How can a small helical protein cover a surface that mixes greasy side chains with charged and polar ones? Hydrophobic groups need a close fit, while polar groups that lose their water need new partners. That is the problem facing an 83-residue minibinder against the zinc ABC transporter solute-binding protein of a Saprospiraceae bacterium.

Target sequence: MFALFFVVSIANAQSKVIATTTITADIAQNIAGDKFEITHIVPVGGDPHLYEPVPQDAQLVAKSDLILVNGLTLEGWLTEFIDNSGTKAKVVVVTEGIKPVKSKKYNSPDPHAWMTAANGIIYARNITKALVEYAPEYKAEFEANFNKYKKQLEQLEILICKKLIKSLKNNGF

Starting binder: MSEYQKAIEREMRRQKKNFLRRVREYFEEEGIDDDSEEAKKALAVVRELYDAIFEAYRQTGRYGIFYFLFDRFFSLLLDVIRS

Predicted complex (target, then binder):
Amino acid sequence: MFALFFVVSIANAQSKVIATTTITADIAQNIAGDKFEITHIVPVGGDPHLYEPVPQDAQLVAKSDLILVNGLTLEGWLTEFIDNSGTKAKVVVVTEGIKPVKSKKYNSPDPHAWMTAANGIIYARNITKALVEYAPEYKAEFEANFNKYKKQLEQLEILICKKLIKSLKNNGF
Amino acid sequence: MSEYQKAIEREMRRQKKNFLRRVREYFEEEGIDDDSEEAKKALAVVRELYDAIFEAYRQTGRYGIFYFLFDRFFSLLLDVIRS
Repeated sequence: MFALFFVVSIANAQSKVIATTTITADIAQNIAGDKFEITHIVPVGGDPHLYEPVPQDAQLVAKSDLILVNGLTLEGWLTEFIDNSGTKAKVVVVTEGIKPVKSKKYNSPDPHAWMTAANGIIYARNITKALVEYAPEYKAEFEANFNKYKKQLEQLEILICKKLIKSLKNNGF
Repeated sequence: MSEYQKAIEREMRRQKKNFLRRVREYFEEEGIDDDSEEAKKALAVVRELYDAIFEAYRQTGRYGIFYFLFDRFFSLLLDVIRS
């Protein structure tokens, strides 16, 4: 009796906040702490550009309150999928404020061109704003988690930069 | 190690292969022989950089942070190789 009840309760938990990509979901989960489970649509290792939504994704989107999307044409399937889902969820573009850089090979935004600490902080800030708007009762916790995330990203960038410089010297550059 | 964490580490290894491929493509465009000492030194730096990033991920568990570091350090590495 008790074991079945607990299993049913866990299985009925539904994510109200979803992200289209694993990267966005990871950042959002760090900001959310233990307040929400953040679900991702595109699985780990999936290509967000080429992803083809399945019926389970439509169900997830229909039950959600907030959808965090990358934008910058990364999710080619997204606009039609959202329009067809009938969702009432707020859609937030987490790259707002990032200046896109076009691929030399393709005349389109290059997602690797924005893999910088500064742009990672923009992602985290936009996600924090979205989570605070969605659940203002946790504002202080979300902002504290954002500040921790920002500091860690800045510290890791410095550390990895120092290691790169050392590796260059050791290899005769 | 969870199935999620296994999937993340598999994806990071895939990104390493893609990063090494992009560096070799740059050498091909510049006419640099893959077996040259210059190419071997550059690829050693790429592997050492990736290992540092991967170890930082293992210590922090923050996959998203390391996703944002690749392009910055790839650009810096290419600038050094060109000089």

All structures and binding changes here are computational predictions, not experimental observations. Each mutant is made from, and compared with, the best binder so far, called the reference.

## Mutant 1

What follows from changing glutamate 11 to arginine, alanines 42 and 52 to leucine, and phenylalanine 68 to glutamate?

A large predicted loss. Binder Phe68 fills a mostly hydrophobic pocket that includes target Ile23, Ile27, Met115 and Tyr123. Glutamate gives up these contacts, though it hydrogen-bonds to target Tyr149. The other mutated positions keep their partners, so burying a charge is the likeliest cause.

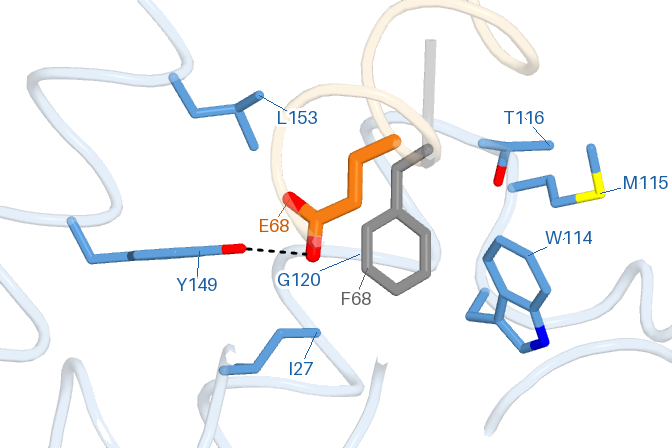
Phenylalanine 68 to glutamate near target Ile27, Met115 and Tyr149, with the old side chain gray, the new one orange and target residues blue. These views use one predicted model apiece and draw its polar contacts as dashes; some don't hold up in repeat predictions, and the text doesn't count them.

## Mutant 2

What about glutamate 38 to arginine, alanine 44 to serine, alanine 56 to leucine and phenylalanine 68 to leucine?

This set is predicted to be harmful. The first three, on helix 2, all gain contact, but binder Leu68 only grazes the pocket. Hydrophobicity without the ring's bulk may be insufficient there.

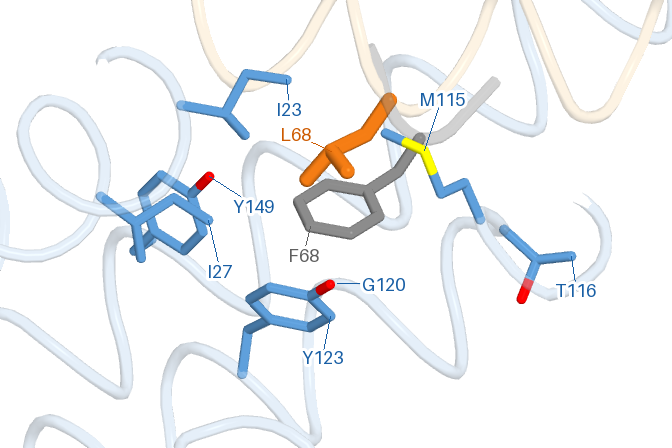
Phenylalanine 68 to leucine among target Ile27, Met115 and Tyr123.

## Mutant 3

How does the binder fare with isoleucine 8 to phenylalanine, lysine 41 to tyrosine, valine 45 to histidine and valine 80 to isoleucine?

It is predicted to bind much more weakly. In the reference, binder Ile8 meets target Val44, and the other three gather around target Phe173. All four replacements are larger, so crowding is possible, but the mutant cannot be placed reliably enough to tell.

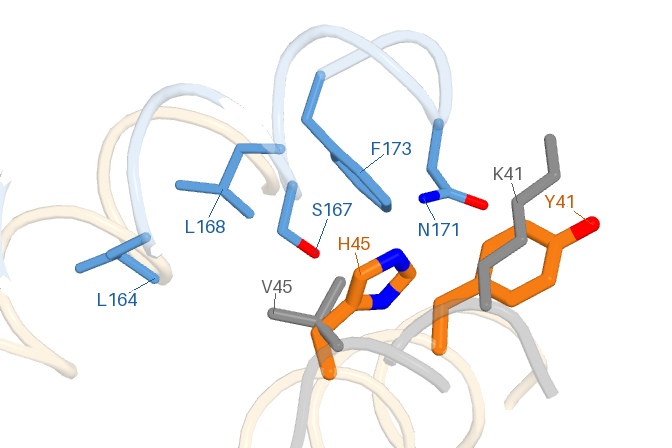
Valine 45 to histidine and lysine 41 to tyrosine, with target Leu168, Asn171 and Phe173.

## Mutant 4

What do glutamate 48 to aspartate and alanine 52 to tryptophan do on helix 2?

They bring a predicted gain, and this mutant becomes the reference. Binder Ala52 meets only target Lys163, whereas tryptophan also spreads over Ile160, Leu164 and Ser167. Binder Asp48 keeps a hydrogen bond to target Ser167 but loses the one to Asn171. The broad ring probably supplies the benefit, although neither mutation is tested alone.

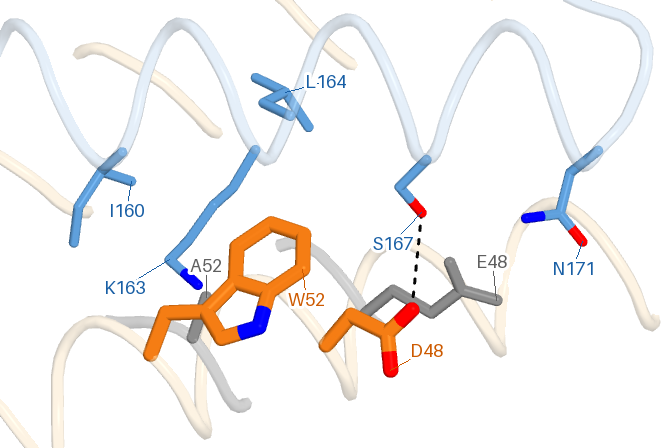
Alanine 52 to tryptophan and glutamate 48 to aspartate beside target Ile160, Lys163, Leu164 and Ser167.

## Mutant 5

What is the effect of alanine 44 to leucine with isoleucine 81 to arginine?

The pair is predicted to be very damaging. Binder Leu44 rests against target Asn171, but Arg81, on helix 3, loses isoleucine's hydrophobic contact with target Phe173. The whole binder shifts and its Tyr4 leaves target Thr22 and Val44, so the cost may be widely spread.

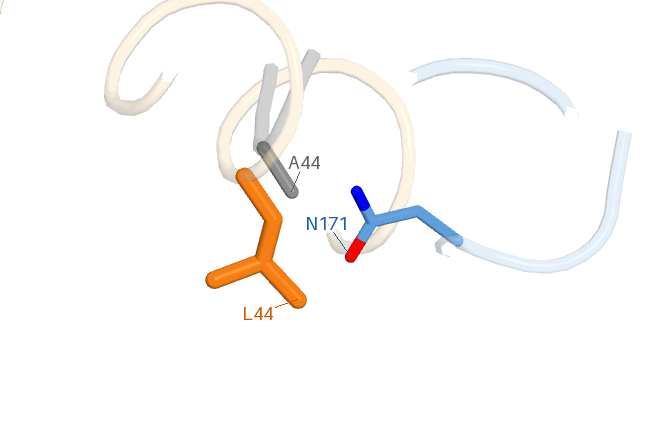
Alanine 44 to leucine near target Asn171, with the old binder overlaid on the new pose.

## Mutant 6

How do valine 45 to isoleucine and tyrosine 67 to phenylalanine affect binding?

The predicted loss is large. Binder Ile45 adds contact with target Phe173, but Phe67, on helix 3, loses target Met115, and binder Asp48 loses its hydrogen bond. These modest changes do not fully explain so steep a drop.

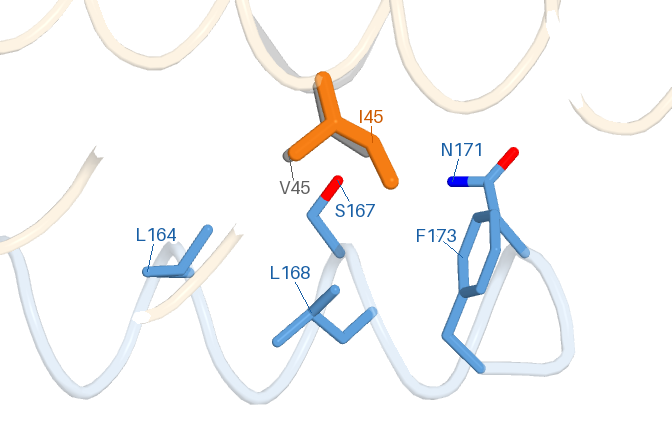
Valine 45 to isoleucine near target Leu168, Asn171 and Phe173.

## Mutant 7

What comes of glutamate 11 to threonine and lysine 41 to methionine?

Much weaker binding is predicted. Binder Glu11 lies against the target's Val44 and Gly45 loop, and binder Lys41 against target Asn171 and Phe173. No dependable arrangement emerges for the mutant, leaving the cause open.

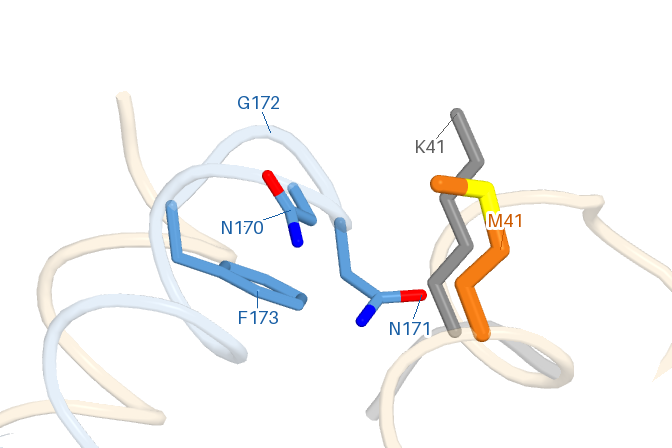
Lysine 41 to methionine near target Asn171 and Phe173, with the mutant overlaid on the earlier pose.

## Mutant 8

On helix 3, what happens with tyrosine 67 to isoleucine and phenylalanine 73 to leucine?

Together they are predicted to be very harmful. Binder Ile67 keeps target Ile23 but loses Met115, while binder Leu73 keeps target Ile160 and Leu164 but loses Glu157 and Cys161. The smaller side chains apparently cannot span what the rings cover.

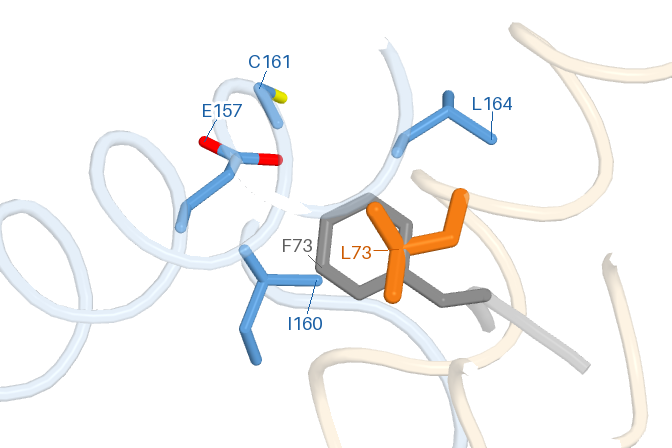
Phenylalanine 73 to leucine beside target Glu157, Ile160, Cys161 and Leu164.

## Mutant 9

How do glutamate 11 to asparagine and lysine 41 to arginine compare with the reference?

They are predicted to be advantageous, and both are carried forward. Binder Asn11 stays against target Val44, and binder Arg41 trades contact with target Phe173 for a hydrogen bond to the backbone of Asn171. Arginine's far-reaching donors, which methionine lacks, may account for the gain.

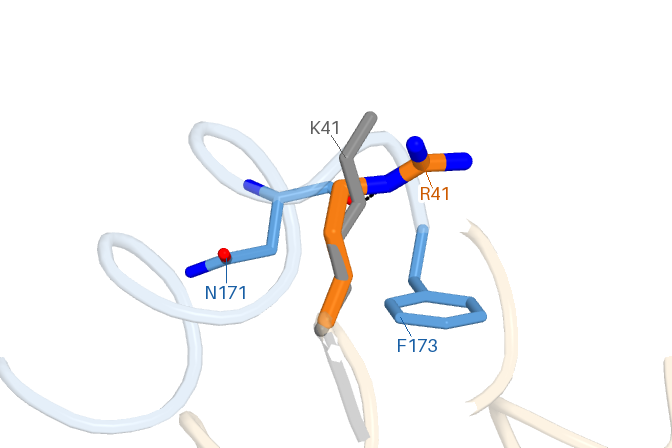
Lysine 41 to arginine with target Asn171 and Phe173.

## Mutant 10

What results from tyrosine 4 to phenylalanine, leucine 49 to alanine, arginine 62 to glutamine and glycine 64 to asparagine?

A steep predicted loss. Binder Gly64, early in helix 3, makes a backbone hydrogen bond to target Asp26. Asparagine meets target Ile23 and Ile27 but loses that bond, and the bond from binder Asp71 to target His112 also goes. These losses may outweigh the wider packing of binder Phe4.

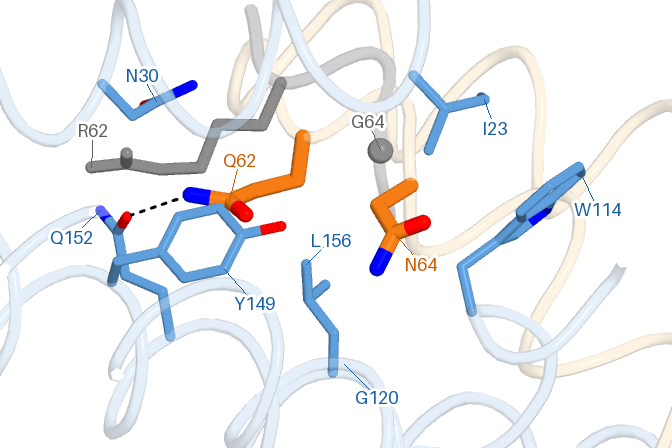
Arginine 62 to glutamine and glycine 64 to asparagine near target Ile23, Tyr149 and Gln152.

## Mutant 11

What about threonine 60 to leucine with phenylalanine 68 to threonine?

This mutant is predicted to bind far more weakly. Binder Thr68 retains target Met115 and Thr116 but no longer reaches Ile27, Gly120 or Tyr123, and binder Leu60 only brushes target Gln152. An underfilled pocket is a plausible cause.

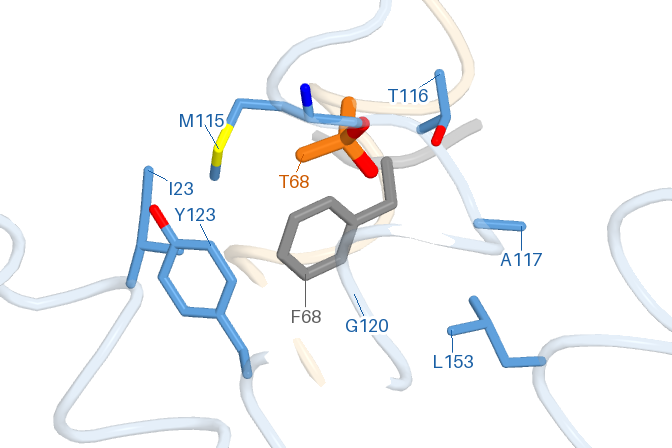
Phenylalanine 68 to threonine among target Met115, Thr116 and Tyr123.

## Mutant 12

Where do glutamine 59 to serine, arginine 62 to serine, aspartate 71 to asparagine and leucine 76 to arginine lead?

They are predicted to be helpful, and all four enter the reference. In the binder's loop, Ser62 gives up a hydrogen bond to target Gln152 but removes a positive charge near target Lys148. Binder Asn71 keeps the bond to target His112, and binder Arg72 gains a salt bridge with target Glu157. Binder Ser59 and Arg76 make no lasting contact. Better electrostatics is a reasonable inference, though no mutation is isolated.

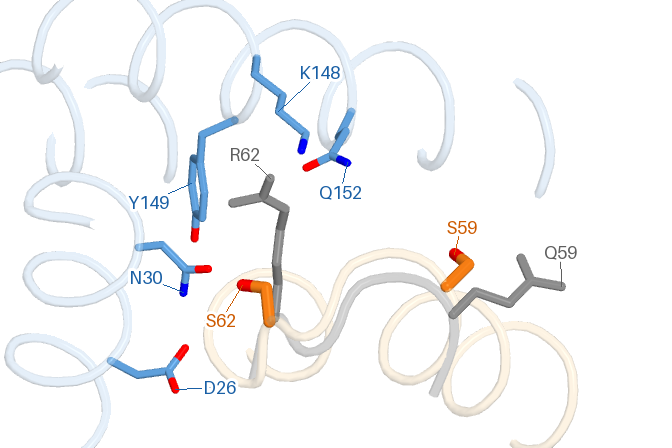
Arginine 62 to serine and glutamine 59 to serine, with target Asn30, Lys148 and Gln152.

## Mutant 13

What is expected from tyrosine 4 to leucine, serine 62 to proline, tyrosine 67 to leucine and phenylalanine 73 to leucine?

The combination is predicted to be severely damaging. On helix 1, binder Leu4 loses tyrosine's hydrogen bond to target Asp26 and its contact with Val44. Binder Leu67 and Leu73 lose target Met115 and Glu157 respectively, again suggesting that the original side chains' reach matters.

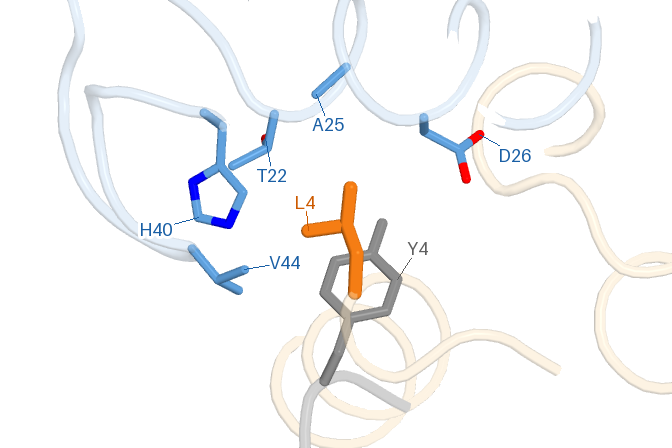
Tyrosine 4 to leucine near target Thr22, Asp26, His40 and Val44.

## Mutant 14

How does the binder respond to asparagine 11 to aspartate, arginine 14 to proline, glycine 64 to tyrosine and arginine 72 to glycine?

With a large predicted loss. Binder Tyr64 makes extensive contacts, including target Ile27 and Gly120, but binder Phe68 loses those same partners, suggesting competition for the pocket. The salt bridge to target Glu157 disappears, and proline and glycine may destabilize their helices.

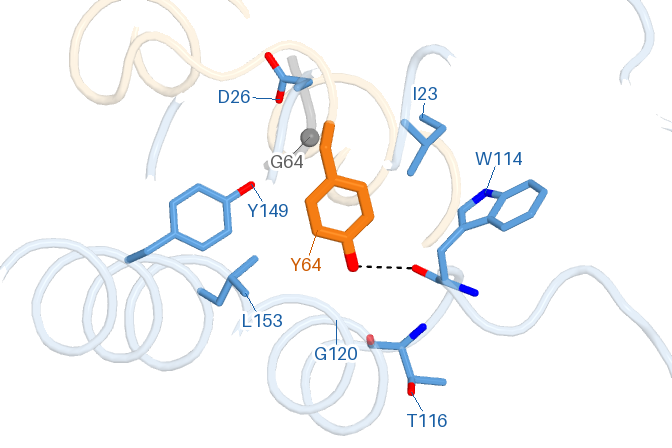
Glycine 64 to tyrosine among target Asp26, Trp114, Gly120 and Tyr149.

## Mutant 15

What do glutamate 30 to glutamine and glycine 64 to alanine do?

They are predicted to be tolerated, with binding about unchanged, and the reference stands. Binder Gln30 has no stable target partner. Binder Ala64 keeps the backbone bond to target Asp26 and touches Ile27, so a methyl group seems to fit.

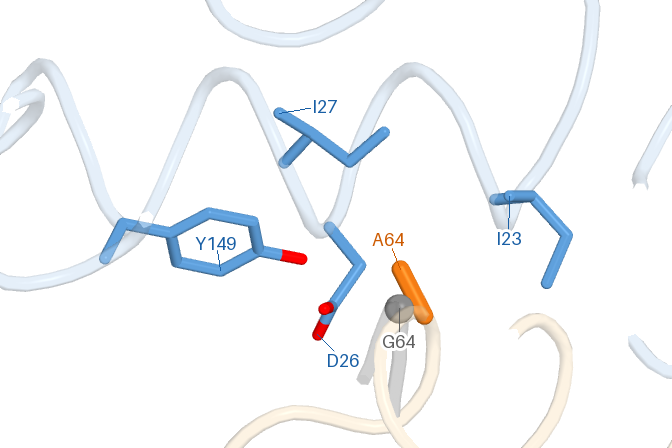
Glycine 64 to alanine beside target Asp26 and Ile27.

## Mutant 16

What follows from alanine 56 to methionine, isoleucine 65 to valine, asparagine 71 to leucine and leucine 77 to isoleucine?

Predicted binding is much weaker. Binder Met56 and Ile77 add packing, and Val65 keeps its partners. Binder Leu71, however, cannot hydrogen-bond to target His112 and leaves Met115 for Trp114, which may be the costly change.

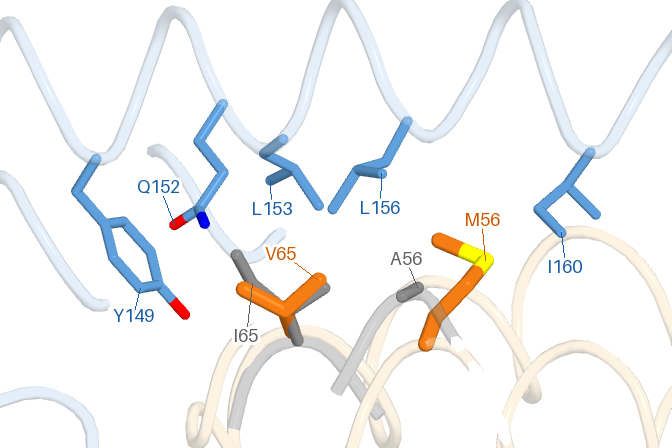
Isoleucine 65 to valine and alanine 56 to methionine near target Tyr149, Leu153, Leu156 and Ile160.

## Mutant 17

What happens with serine 62 to glutamine, isoleucine 65 to methionine, phenylalanine 68 to leucine and leucine 69 to proline?

The set is predicted to be highly damaging. Binder Leu68 loses target Ile27, Met115 and Tyr123, while binder Met65 and Pro69 both lose target Leu153. Proline may also distort helix 3. A new hydrogen bond from binder Gln62 to target Asn30 apparently cannot compensate.

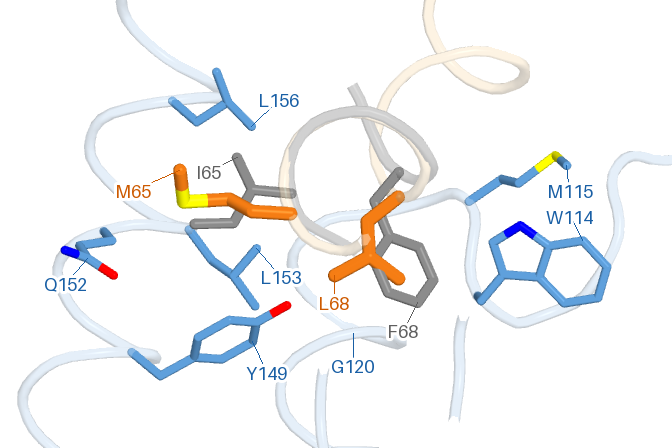
Phenylalanine 68 to leucine and isoleucine 65 to methionine among target Met115, Tyr149 and Leu153.

## Mutant 18

How do tyrosine 4 to phenylalanine and tyrosine 63 to glutamate fare?

They give a predicted loss. Binder Phe4 keeps its packing but lacks the hydroxyl that bonds to target Asp26. Binder Glu63 gains a hydrogen bond to target Thr22, yet brings negative charge near the same aspartate. Either change could be responsible.

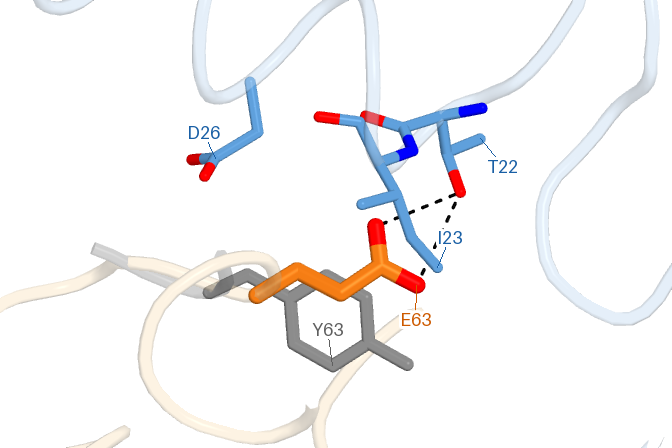
Tyrosine 63 to glutamate beside target Thr22, Ile23 and Asp26.

## What the predictions favor

The best design is mutant 12, which also carries the mutations of mutants 4 and 9. It is predicted to bind far more tightly than the starting binder.

Final binder: MSEYQKAIERNMRRQKKNFLRRVREYFEEEGIDDDSEEAKRALAVVRDLYDWIFEAYRSTGSYGIFYFLFNRFFSRLLDVIRS

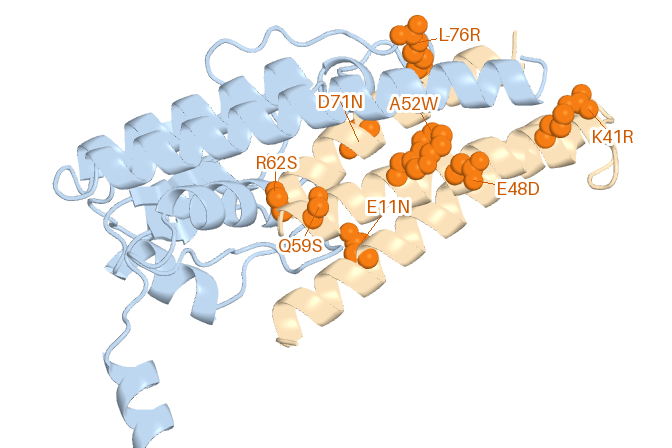
The final complex, with the target pale blue, the binder pale orange and side chains that differ from the start as orange spheres.

The predictions favor an aromatic face on binder helix 3: Phe68 in the pocket around target Ile27 and Tyr123, Tyr67 across target Ile23 and Met115, and Phe73 against target Ile160 and Leu164. On helix 2, a broad ring such as Trp52 extends that packing.

Around this core they favor matched polar groups: binder Tyr4 and the backbone of a small residue at 64 for target Asp26, binder Arg41 for target Asn171, asparagine or aspartate at binder position 71 for target His112, and binder Arg72 for target Glu157.

They disfavor designs that shrink the aromatic residues, bury charge at binder position 68, crowd position 64 or put proline within a helix, and possibly those with like charges near target Asp26 or Lys148. Because every mutant combines several mutations, these preferences for individual positions remain inferences.